The starting design was a 67-residue minibinder directed at a bacterial phosphate propanoyltransferase, of which the sequence below may represent one domain.

Target: MPVPVGVSNRHIHLTSEDFKKLFGENAQPTLYRKLVQPGFYAANEKVDIFSERGSFKEVRMIGPLRNYTQIEISASDSRVLGLNPPIRDSGKLEGTPGIKIKGPYGEIRVPKGVIISKRHIHFSPKDAKRFKIEDQQLVRVLCSPGSDKETIYESVLCRVGDKYALEFHIDTDEANAAGLKTGDLVYII

Starting design: QKIKFTDINGKEYLLDDQQLYAAFRAVFEILMDSDGLSEKEKKALEKEAKLLYRAMFKIVGDDYAAQ

The two are predicted to dock like this:
């Protein structure tokens, strides 16, 4: 059962309050590019993030604004930053590390919000029915079959939602390990 | 708003987002029911699906889906 891959680099989600502190009281996020998931977009706005051990510049904001500020990084990024973030679903931020965030109009320190995103597949209800998938089901995903990078990812979380489009979400570490680029097809087995 | 899409055979189309999505879904549905397809046909359809997916979301070069 084929599923298209979406590879995500490090990025940030912001509350309205944090966005204003970073970009100015009268600023609003601006659209750079629509994303696969309806209503989501890569914003023109970027921030720098800093830990005691390292930094990343020009980290892109993903809109729309949320009720929480969340910083999504890879395990490789965590080594640069000297952080040990857990693997989490979006919005599950208790006990996660904080970080300093700098925008053009100010900087803030968040006490939590740094995660490694759990790999998952989004399904519409129609596609979930077609694939015989239940919400929160764990599946196995075959990547790059027949190549030197052939990989099976176990325990991939399925998320079913009315506004979801079919997509296997992974970070850059996971993509590189499995020889995947955005738009490649993977297979539920 | 329409964009130029070039298929795997080099044929050009002027398509909007709805047309690109419909084309992607059509190819995807053929792949879902691929029992009668040769491996050459499957590979060609997978390549077309990737081109349509990337065009639909304006992904160029090595750009990531979320960056």
């Amino acid at each position: 059962m084929p599923v298209p891959v979406g590879v995500s680099n490090r990025h940030i989600h912001l509350t309205s309050e944090d966005f204003k502190k970073l970009f100015g009281e009268n600023a609003q996020p601006t659209l750079y590019r629509k994303l696969v998931q309806p209503g989501f977009y890569a914003a023109n706005e970027k921030v720098d993030i800093f830990s005691e051990r390292g930094s990343f510049k020009e980290v892109r904001m993903i809109g729309p604004l949320r009720n929480y500020t969340q910083i999504e990084i890879s395990a490789s990024d965590s080594r640069v930053l000297g952080l040990n973030p857990p693997i989490r679903d979006s919005g599950k931020l208790e006990g996660t590390p904080g970080i300093k965030i700098k925008g053009p109009y100010g900087e803030i320190r968040v006490p939590k919000g740094v995660i490694i995103s759990k790999r998952h597949i989004h399904f519409s209800p129609k596609d979930a029915k077609r694939f015989k998938i239940e919400d929160q089901q764990l599946v196995r995903v075959l990547c790059s079959p027949g190549s030197d990078k052939e990989t099976i990812y176990e325990s991939v979380l399925c998320r079913v939602g009315d506004k979801y489009a079919l997509e296997f979400h992974i970070d850059t570490d996971e993509a590189n390990a499995a020889g995947l680029k955005t738009g490649d097809l993977v297979y539920i087995i | 708003q329409k964009i130029k899409f070039t298929d795997i055979n080099g044929k050009e189309y002027l398509l909007d987002d709805q047309q690109l999505y419909a084309a992607f879904r059509a190819v995807f549905e053929i792949l879902m029911d691929s029992d009668g397809l040769s491996e050459k046909e499957k590979k060609a359809l997978e390549k077309e699906a990737k081109l349509l997916y990337r065009a639909m979301f304006k992904i160029v070069g090595d750009d990531y889906a979320a960056q």

All structures and binding effects described here were computational predictions, not measurements.

The binder engaged the target through two helices and a C-terminal tail. On helix 1, F24, F28 and M32 covered a largely nonpolar patch around target P2, P4, F131 and L166, while R25, E29 and D33 formed salt bridges with target D127 or R130. Helix 2 lay along target T182 to Y187, and its Y53 hydrogen-bonded to target E167. The tail reached target V7 and N9.

## Design 1: Y64F

Binder Y64, in the tail, rested against target V7, N9 and T172 and made a backbone hydrogen bond to target R33. In terms of predicted binding, Y64F was neither a gain nor a loss, and the parent sequence (the best design so far) was kept. The pose shifted, placing F64 against target L35, A42, R60 and I62. The hydroxyl appeared dispensable in this background.

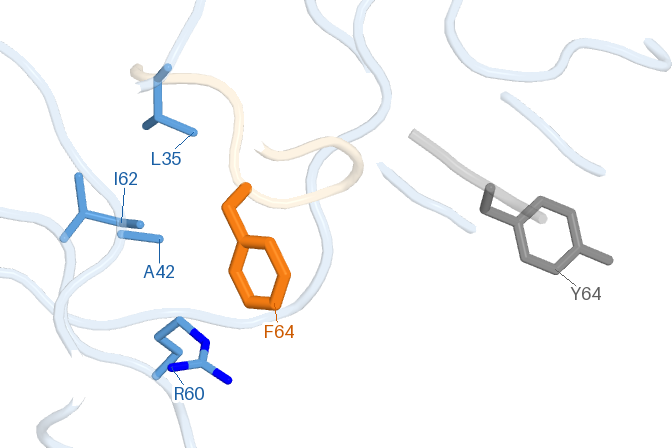
Y64F near target L35, A42, R60 and I62 (blue), with the old side chain (gray) overlaid on the pose of the new one (orange). Here and below, any dashes link polar atoms that lie close in one sampled model; a bond that most other predictions lack is treated as absent in the text.

## Design 2: A65E

Binder A65 hydrogen-bonded through its backbone to target V7 and T182. Under A65E, the computed affinity did not move, and the mutation was not kept. In a shifted pose, E65 had no lasting contact, suggesting that this tail attachment was easily replaced.

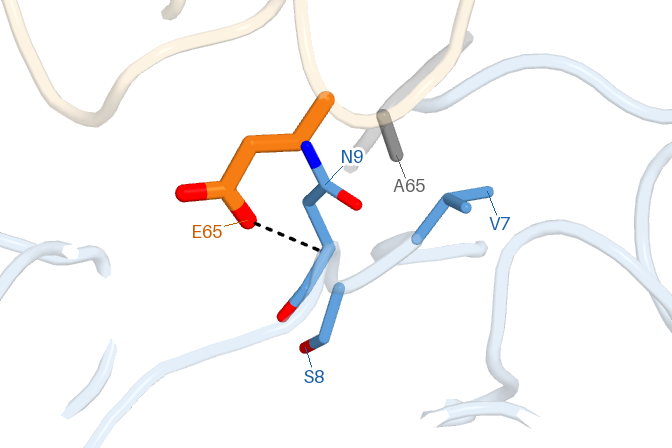
A65E near target V7, S8 and N9, with the old binder overlaid on the new pose.

## Design 3: E29Q and K50L

Binder E29 on helix 1 and K50 on helix 2 formed salt bridges with target R130 and D184, respectively. The variant was predicted to bind far less strongly than the parent sequence and was discarded. It could not be placed reliably on the target. Removing two complementary charges was a plausible cause.

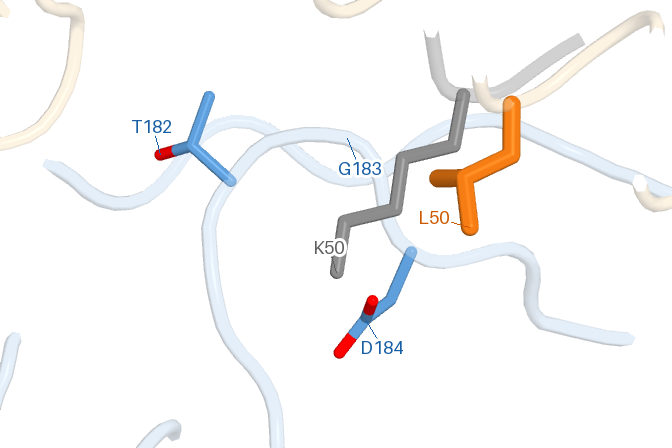
K50L with target T182, G183 and D184.

## Design 4: I59F and Y64E

Binder I59 on helix 2 touched target T182, and Y64 lay against target V7, N9 and T172. The variant's modelled affinity was maintained, and the parent sequence stood. The pose shifted, with F59 grazing target R33 and E64 pairing with target R60. That salt bridge may have offset the lost ring packing.

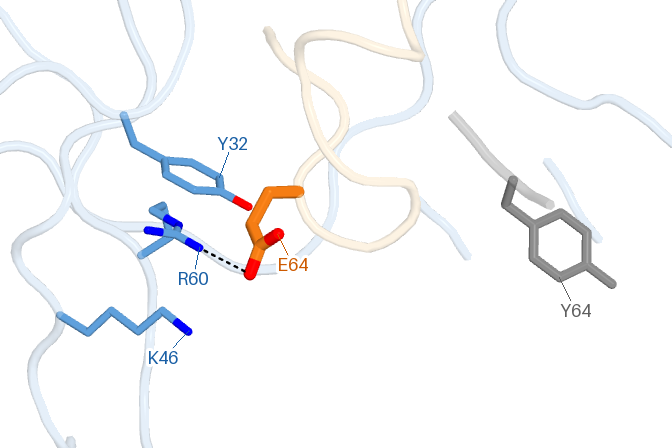
Y64E near target Y32, K46 and R60, with the old binder overlaid on the new pose.

## Design 5: D17G, L31K and F57M

On helix 1, D17 grazed target K34, and L31 grazed target P2 and L185. On helix 2, F57 rested on target L35 and V36. These mutations left the expected affinity far lower and were dropped. No dependable pose emerged. Glycine may have destabilized the helix, or lysine may have suited its nonpolar surroundings poorly.

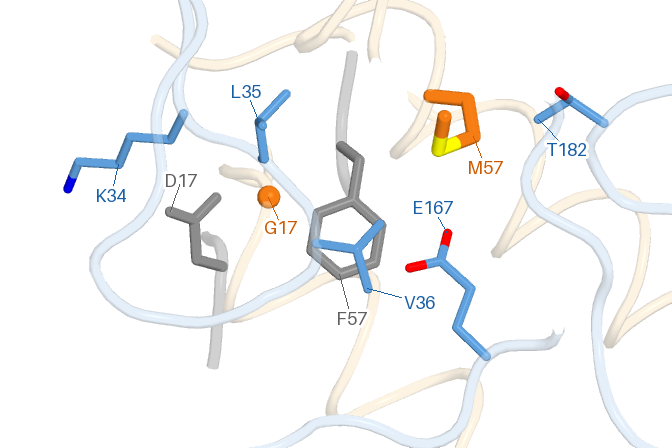
F57M and D17G with target K34, L35, V36, E167 and T182.

## Design 6: F28W and Q67N

Binder F28 on helix 1 sat against target P2, F131 and L166, while the terminal Q67 brushed target I62. The pair left the binder's predicted hold tighter, giving a new parent sequence. W28 kept the packing, reached target R130 and hydrogen-bonded to the backbone of target P2, whereas N67 had no stable partner. The indole NH, a donor that phenylalanine lacks, offered a possible explanation, although neither mutation was tested alone.

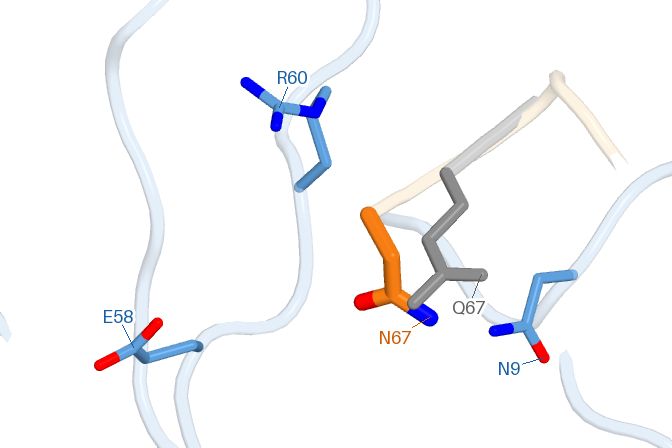
Q67N near target N9, E58 and R60, with the old binder overlaid on the new pose.

## Design 7: Y53F, R54K and N67Q

On helix 2, Y53 lay among target P4, V36, T182 and G183 and hydrogen-bonded to target E167. Binder R54 bonded to the backbone of target T182, and N67 was unengaged. In predicted binding, the combination was a large step backward and was not retained. F53 kept much of the packing but lost the hydrogen bond, while K54 paired with target D184. The missing hydroxyl may have mattered, but its effect was not isolated.

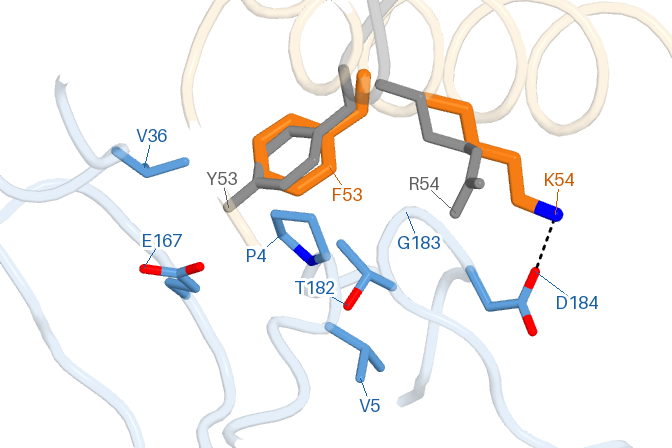
Y53F and R54K with target P4, V36, E167 and T182 to D184.

## Design 8: Y21A, M32Q and D62E

On helix 1, Y21 brushed target A165, and M32 covered target M1, P2, R130 and F131. Tail residue D62 had no persistent contact in this parent sequence. Under these mutations, the computed affinity moved sharply downward, and they were discarded. Q32 retained only target M1, and E62 bonded to target N9. Binder F24, R25 and W28 each lost a contact, suggesting that helix 1 sat less well with reduced nonpolar surface.

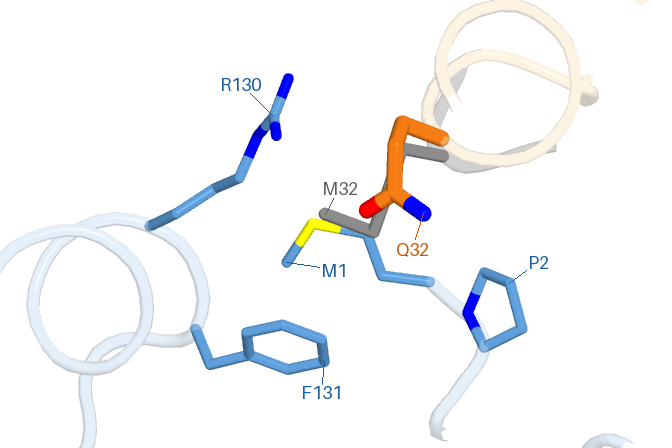
M32Q with target M1, P2, R130 and F131.

## Design 9: F24Y, K50H and I59R

Binder F24 rested on target P4, K50 paired with target D184, and I59 lightly touched target T182. The variant was expected to bind far less strongly than the parent sequence and was set aside. Its placement was uncertain. Histidine, shorter than lysine and mostly neutral, may have failed to sustain the salt bridge, though either other mutation could have contributed.

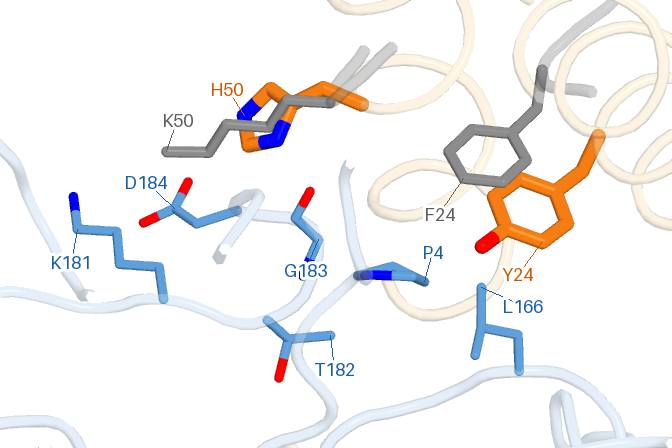
K50H and F24Y with target P4, L166 and K181 to D184.

## Design 10: R54K and D62G

Binder R54 hydrogen-bonded to the backbone of target T182, while D62 lacked a steady partner. The variant's predicted affinity increased, and it became the parent sequence. K54 lay against target G183 and formed a salt bridge with target D184, and the G62 backbone bonded to target T182. Glycine's flexibility may have let the tail settle closer. Because design 7 also contained R54K, that mutation alone was unlikely to explain the earlier loss.

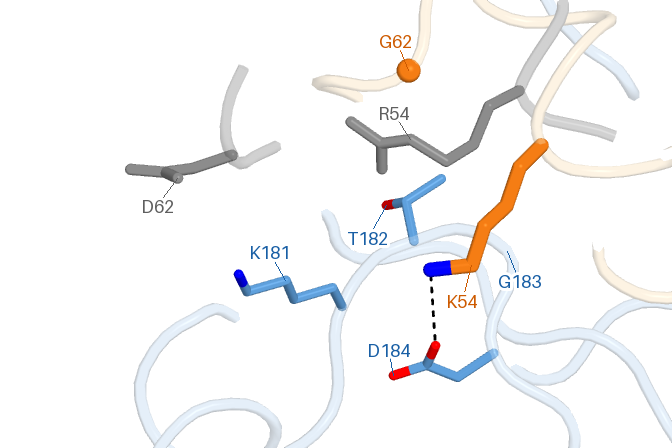
R54K and D62G with target K181 to D184.

## Design 11: D17H, Y21L and K54M

Binder D17 and K54 formed salt bridges with target K34 and D184, respectively, and Y21 skimmed target A165 and L166. The mutations left the modelled affinity much lower and were not kept. No reliable pose was obtained. As in design 3, the loss of two charge pairs was a possible cause.

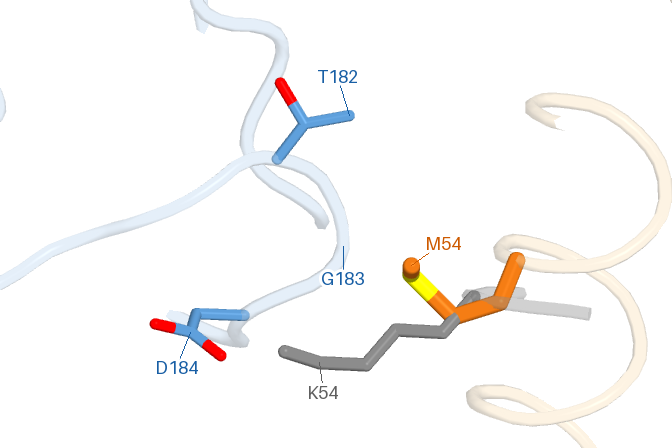
K54M with target T182, G183 and D184.

## Design 12: D63L

Binder D63, in the tail, shared a backbone-to-backbone hydrogen bond with target N9. D63L left the predicted hold looser, so the aspartate stayed. L63 lay against target V7, but the bond to target N9 disappeared, as did that between binder G62 and target T182. The added nonpolar contact apparently did not repay the disturbance to the tail.

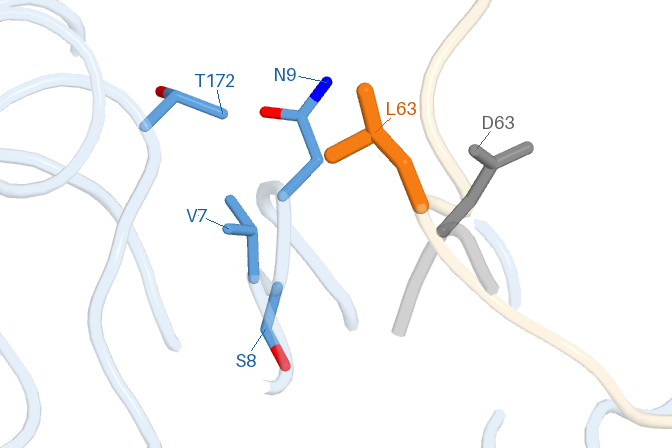
D63L with target V7, S8, N9 and T172.

## Design 13: W28Y

Binder W28 hydrogen-bonded to the backbone of target P2 and contacted target R130, F131 and L166. In terms of computed binding, W28Y was an improvement and was carried forward. Y28 preserved the hydrogen bond and sat against target P2 and L166, suggesting that a smaller aromatic donor fitted better. On helix 2, K50 and K54 gained bonds to target D184 and T182, respectively. Binder Y53 lost its bond to target E167, which therefore seemed not to be essential.

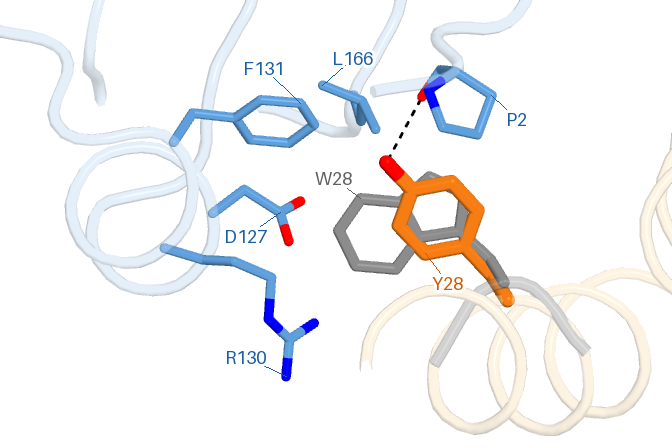
W28Y with target P2, D127, R130, F131 and L166.

## Design 14: T6I, F24N and E46R

Binder T6, on strand 1, made no regular target contact, and F24 covered target P4. On helix 2, E46 touched target L185 and hydrogen-bonded to target Y187. The variant's expected affinity decreased greatly, and it was discarded. I6 and N24 had no stable partners, and R46 only grazed target L185 and Y187. The loss probably reflected weaker anchoring of one or both helices.

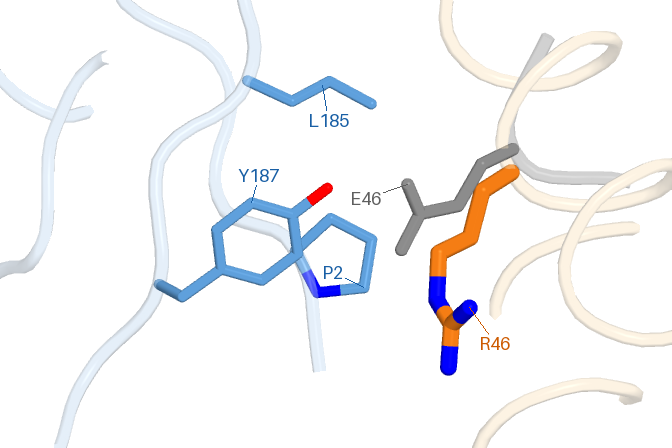
E46R with target P2, L185 and Y187.

## Design 15: M56Y

Binder M56 on helix 2 made marginal contact with target V36. M56Y left the predicted affinity far lower, and methionine was retained. Y56 touched the same residue just as lightly, so its own contacts did not explain the result. Binder M32 and K54 lost contacts while F57, K58 and V60 gained others, hinting at an indirect effect of the bulky ring.

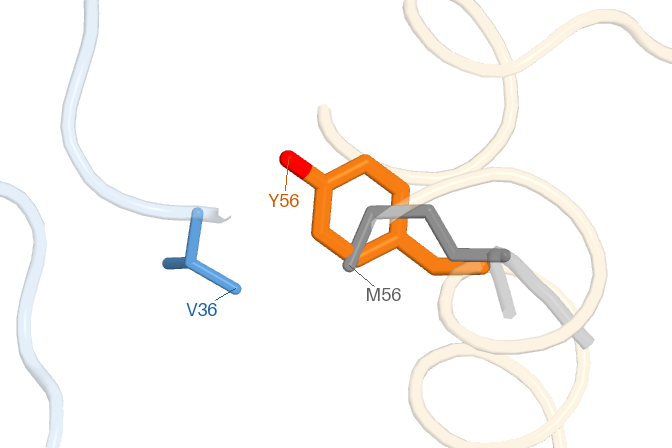
M56Y with target V36.

## Design 16: Y64L

Binder Y64 now lay among target N9, H11, L35, R60 and I62. Y64L left the modelled hold much looser and was rejected. L64 reached only target R60, suggesting that leucine could not cover the same surface as the ring. Glutamate had been tolerated here alongside I59F in design 4, so the ring may have become important only in the tail's later arrangement.

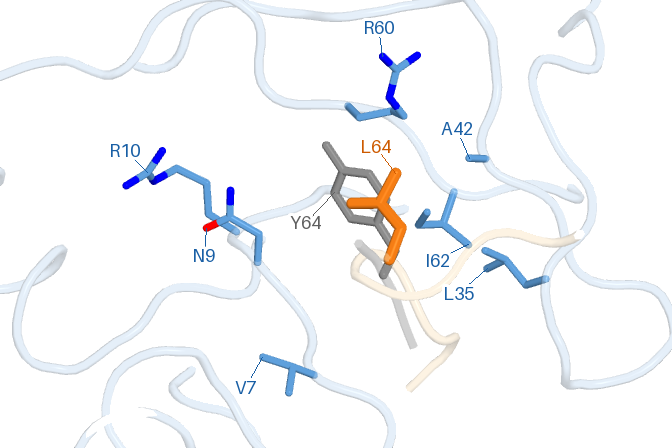
Y64L with target N9, L35, A42, R60 and I62.

## Design 17: Q18E, A49L and F57N

Binder Q18 on helix 1 and A49 on helix 2 had no sustained target contacts, while F57 rested on target V36 and T182. The variant was predicted to bind more strongly and became the parent sequence. E18 remained unengaged, L49 brushed target L185, and N57 touched target T182 while its backbone bonded to target R33. Binder Y28 regained target F131, and Y53 regained target V36 and E167. Both helices may have seated better, though no single mutation could be credited.

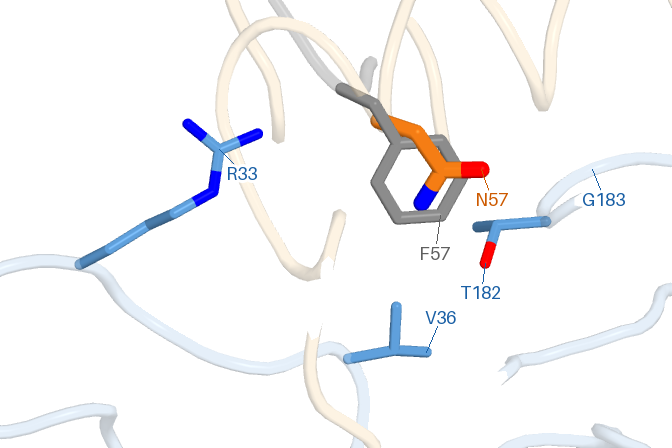
F57N with target R33, V36, T182 and G183.

## Design 18: Y53Q and K54Q

Binder Y53 contacted target P4, V36, G183 and E167, and K54 engaged target T182, G183 and D184. The pair left the computed hold far looser and was not kept. Q53 turned to hydrogen-bond with target D184, and Q54 had no lasting partner. The glutamines apparently replaced neither the aromatic packing nor the positive charge.

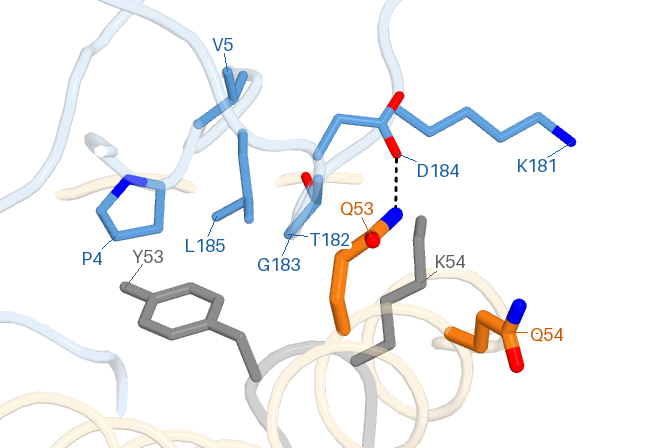
Y53Q and K54Q with target P4, V5 and K181 to L185.

## Final design and interface preferences

Design 17 was the best overall, with a confidently modelled interface and far better predicted binding than the starting design. It carried Q18E, F28Y, A49L, R54K, F57N, D62G and Q67N.

Final sequence: QKIKFTDINGKEYLLDDEQLYAAFRAVYEILMDSDGLSEKEKKALEKELKLLYKAMNKIVGGDYAAN

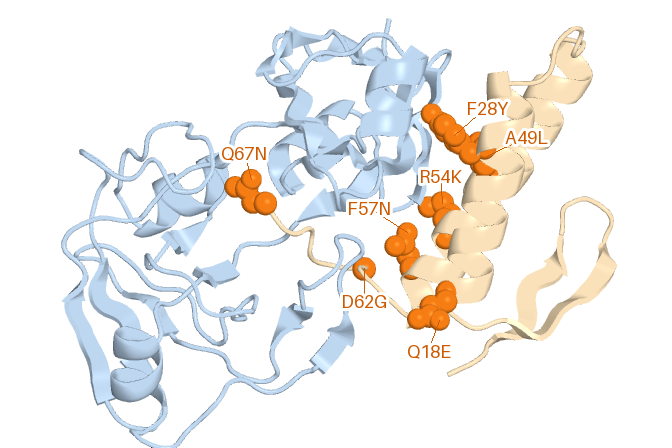
The final complex, with the target in pale blue, the binder in pale orange and side chains differing from the start as orange spheres.

On helix 1, the predictions favored nonpolar cover for target M1, P2, P4, F131 and L166, supplied by binder F24, L31, M32 and an aromatic hydrogen-bond donor at position 28, where tyrosine surpassed tryptophan. Complementary charges flanked this patch, with binder D17 facing target K34, R25 facing target D127, and E29 and D33 facing target R130.

On helix 2, they favored glutamate at 46 against target Y187, tyrosine at 53 between target P4, V36 and E167, and lysines at 50 and 54 beside target D184. In the tail, they favored G62 and D63, which made backbone hydrogen bonds, followed by an aromatic ring at 64 against target N9, H11, L35, R60 and I62.

The predictions disfavored neutralizing the helices' salt bridges or placing polar side chains at binder positions 24, 31 and 32, although these lessons rested on combined mutations. Single mutations argued more directly against tyrosine at 56 and leucine at 63 or 64.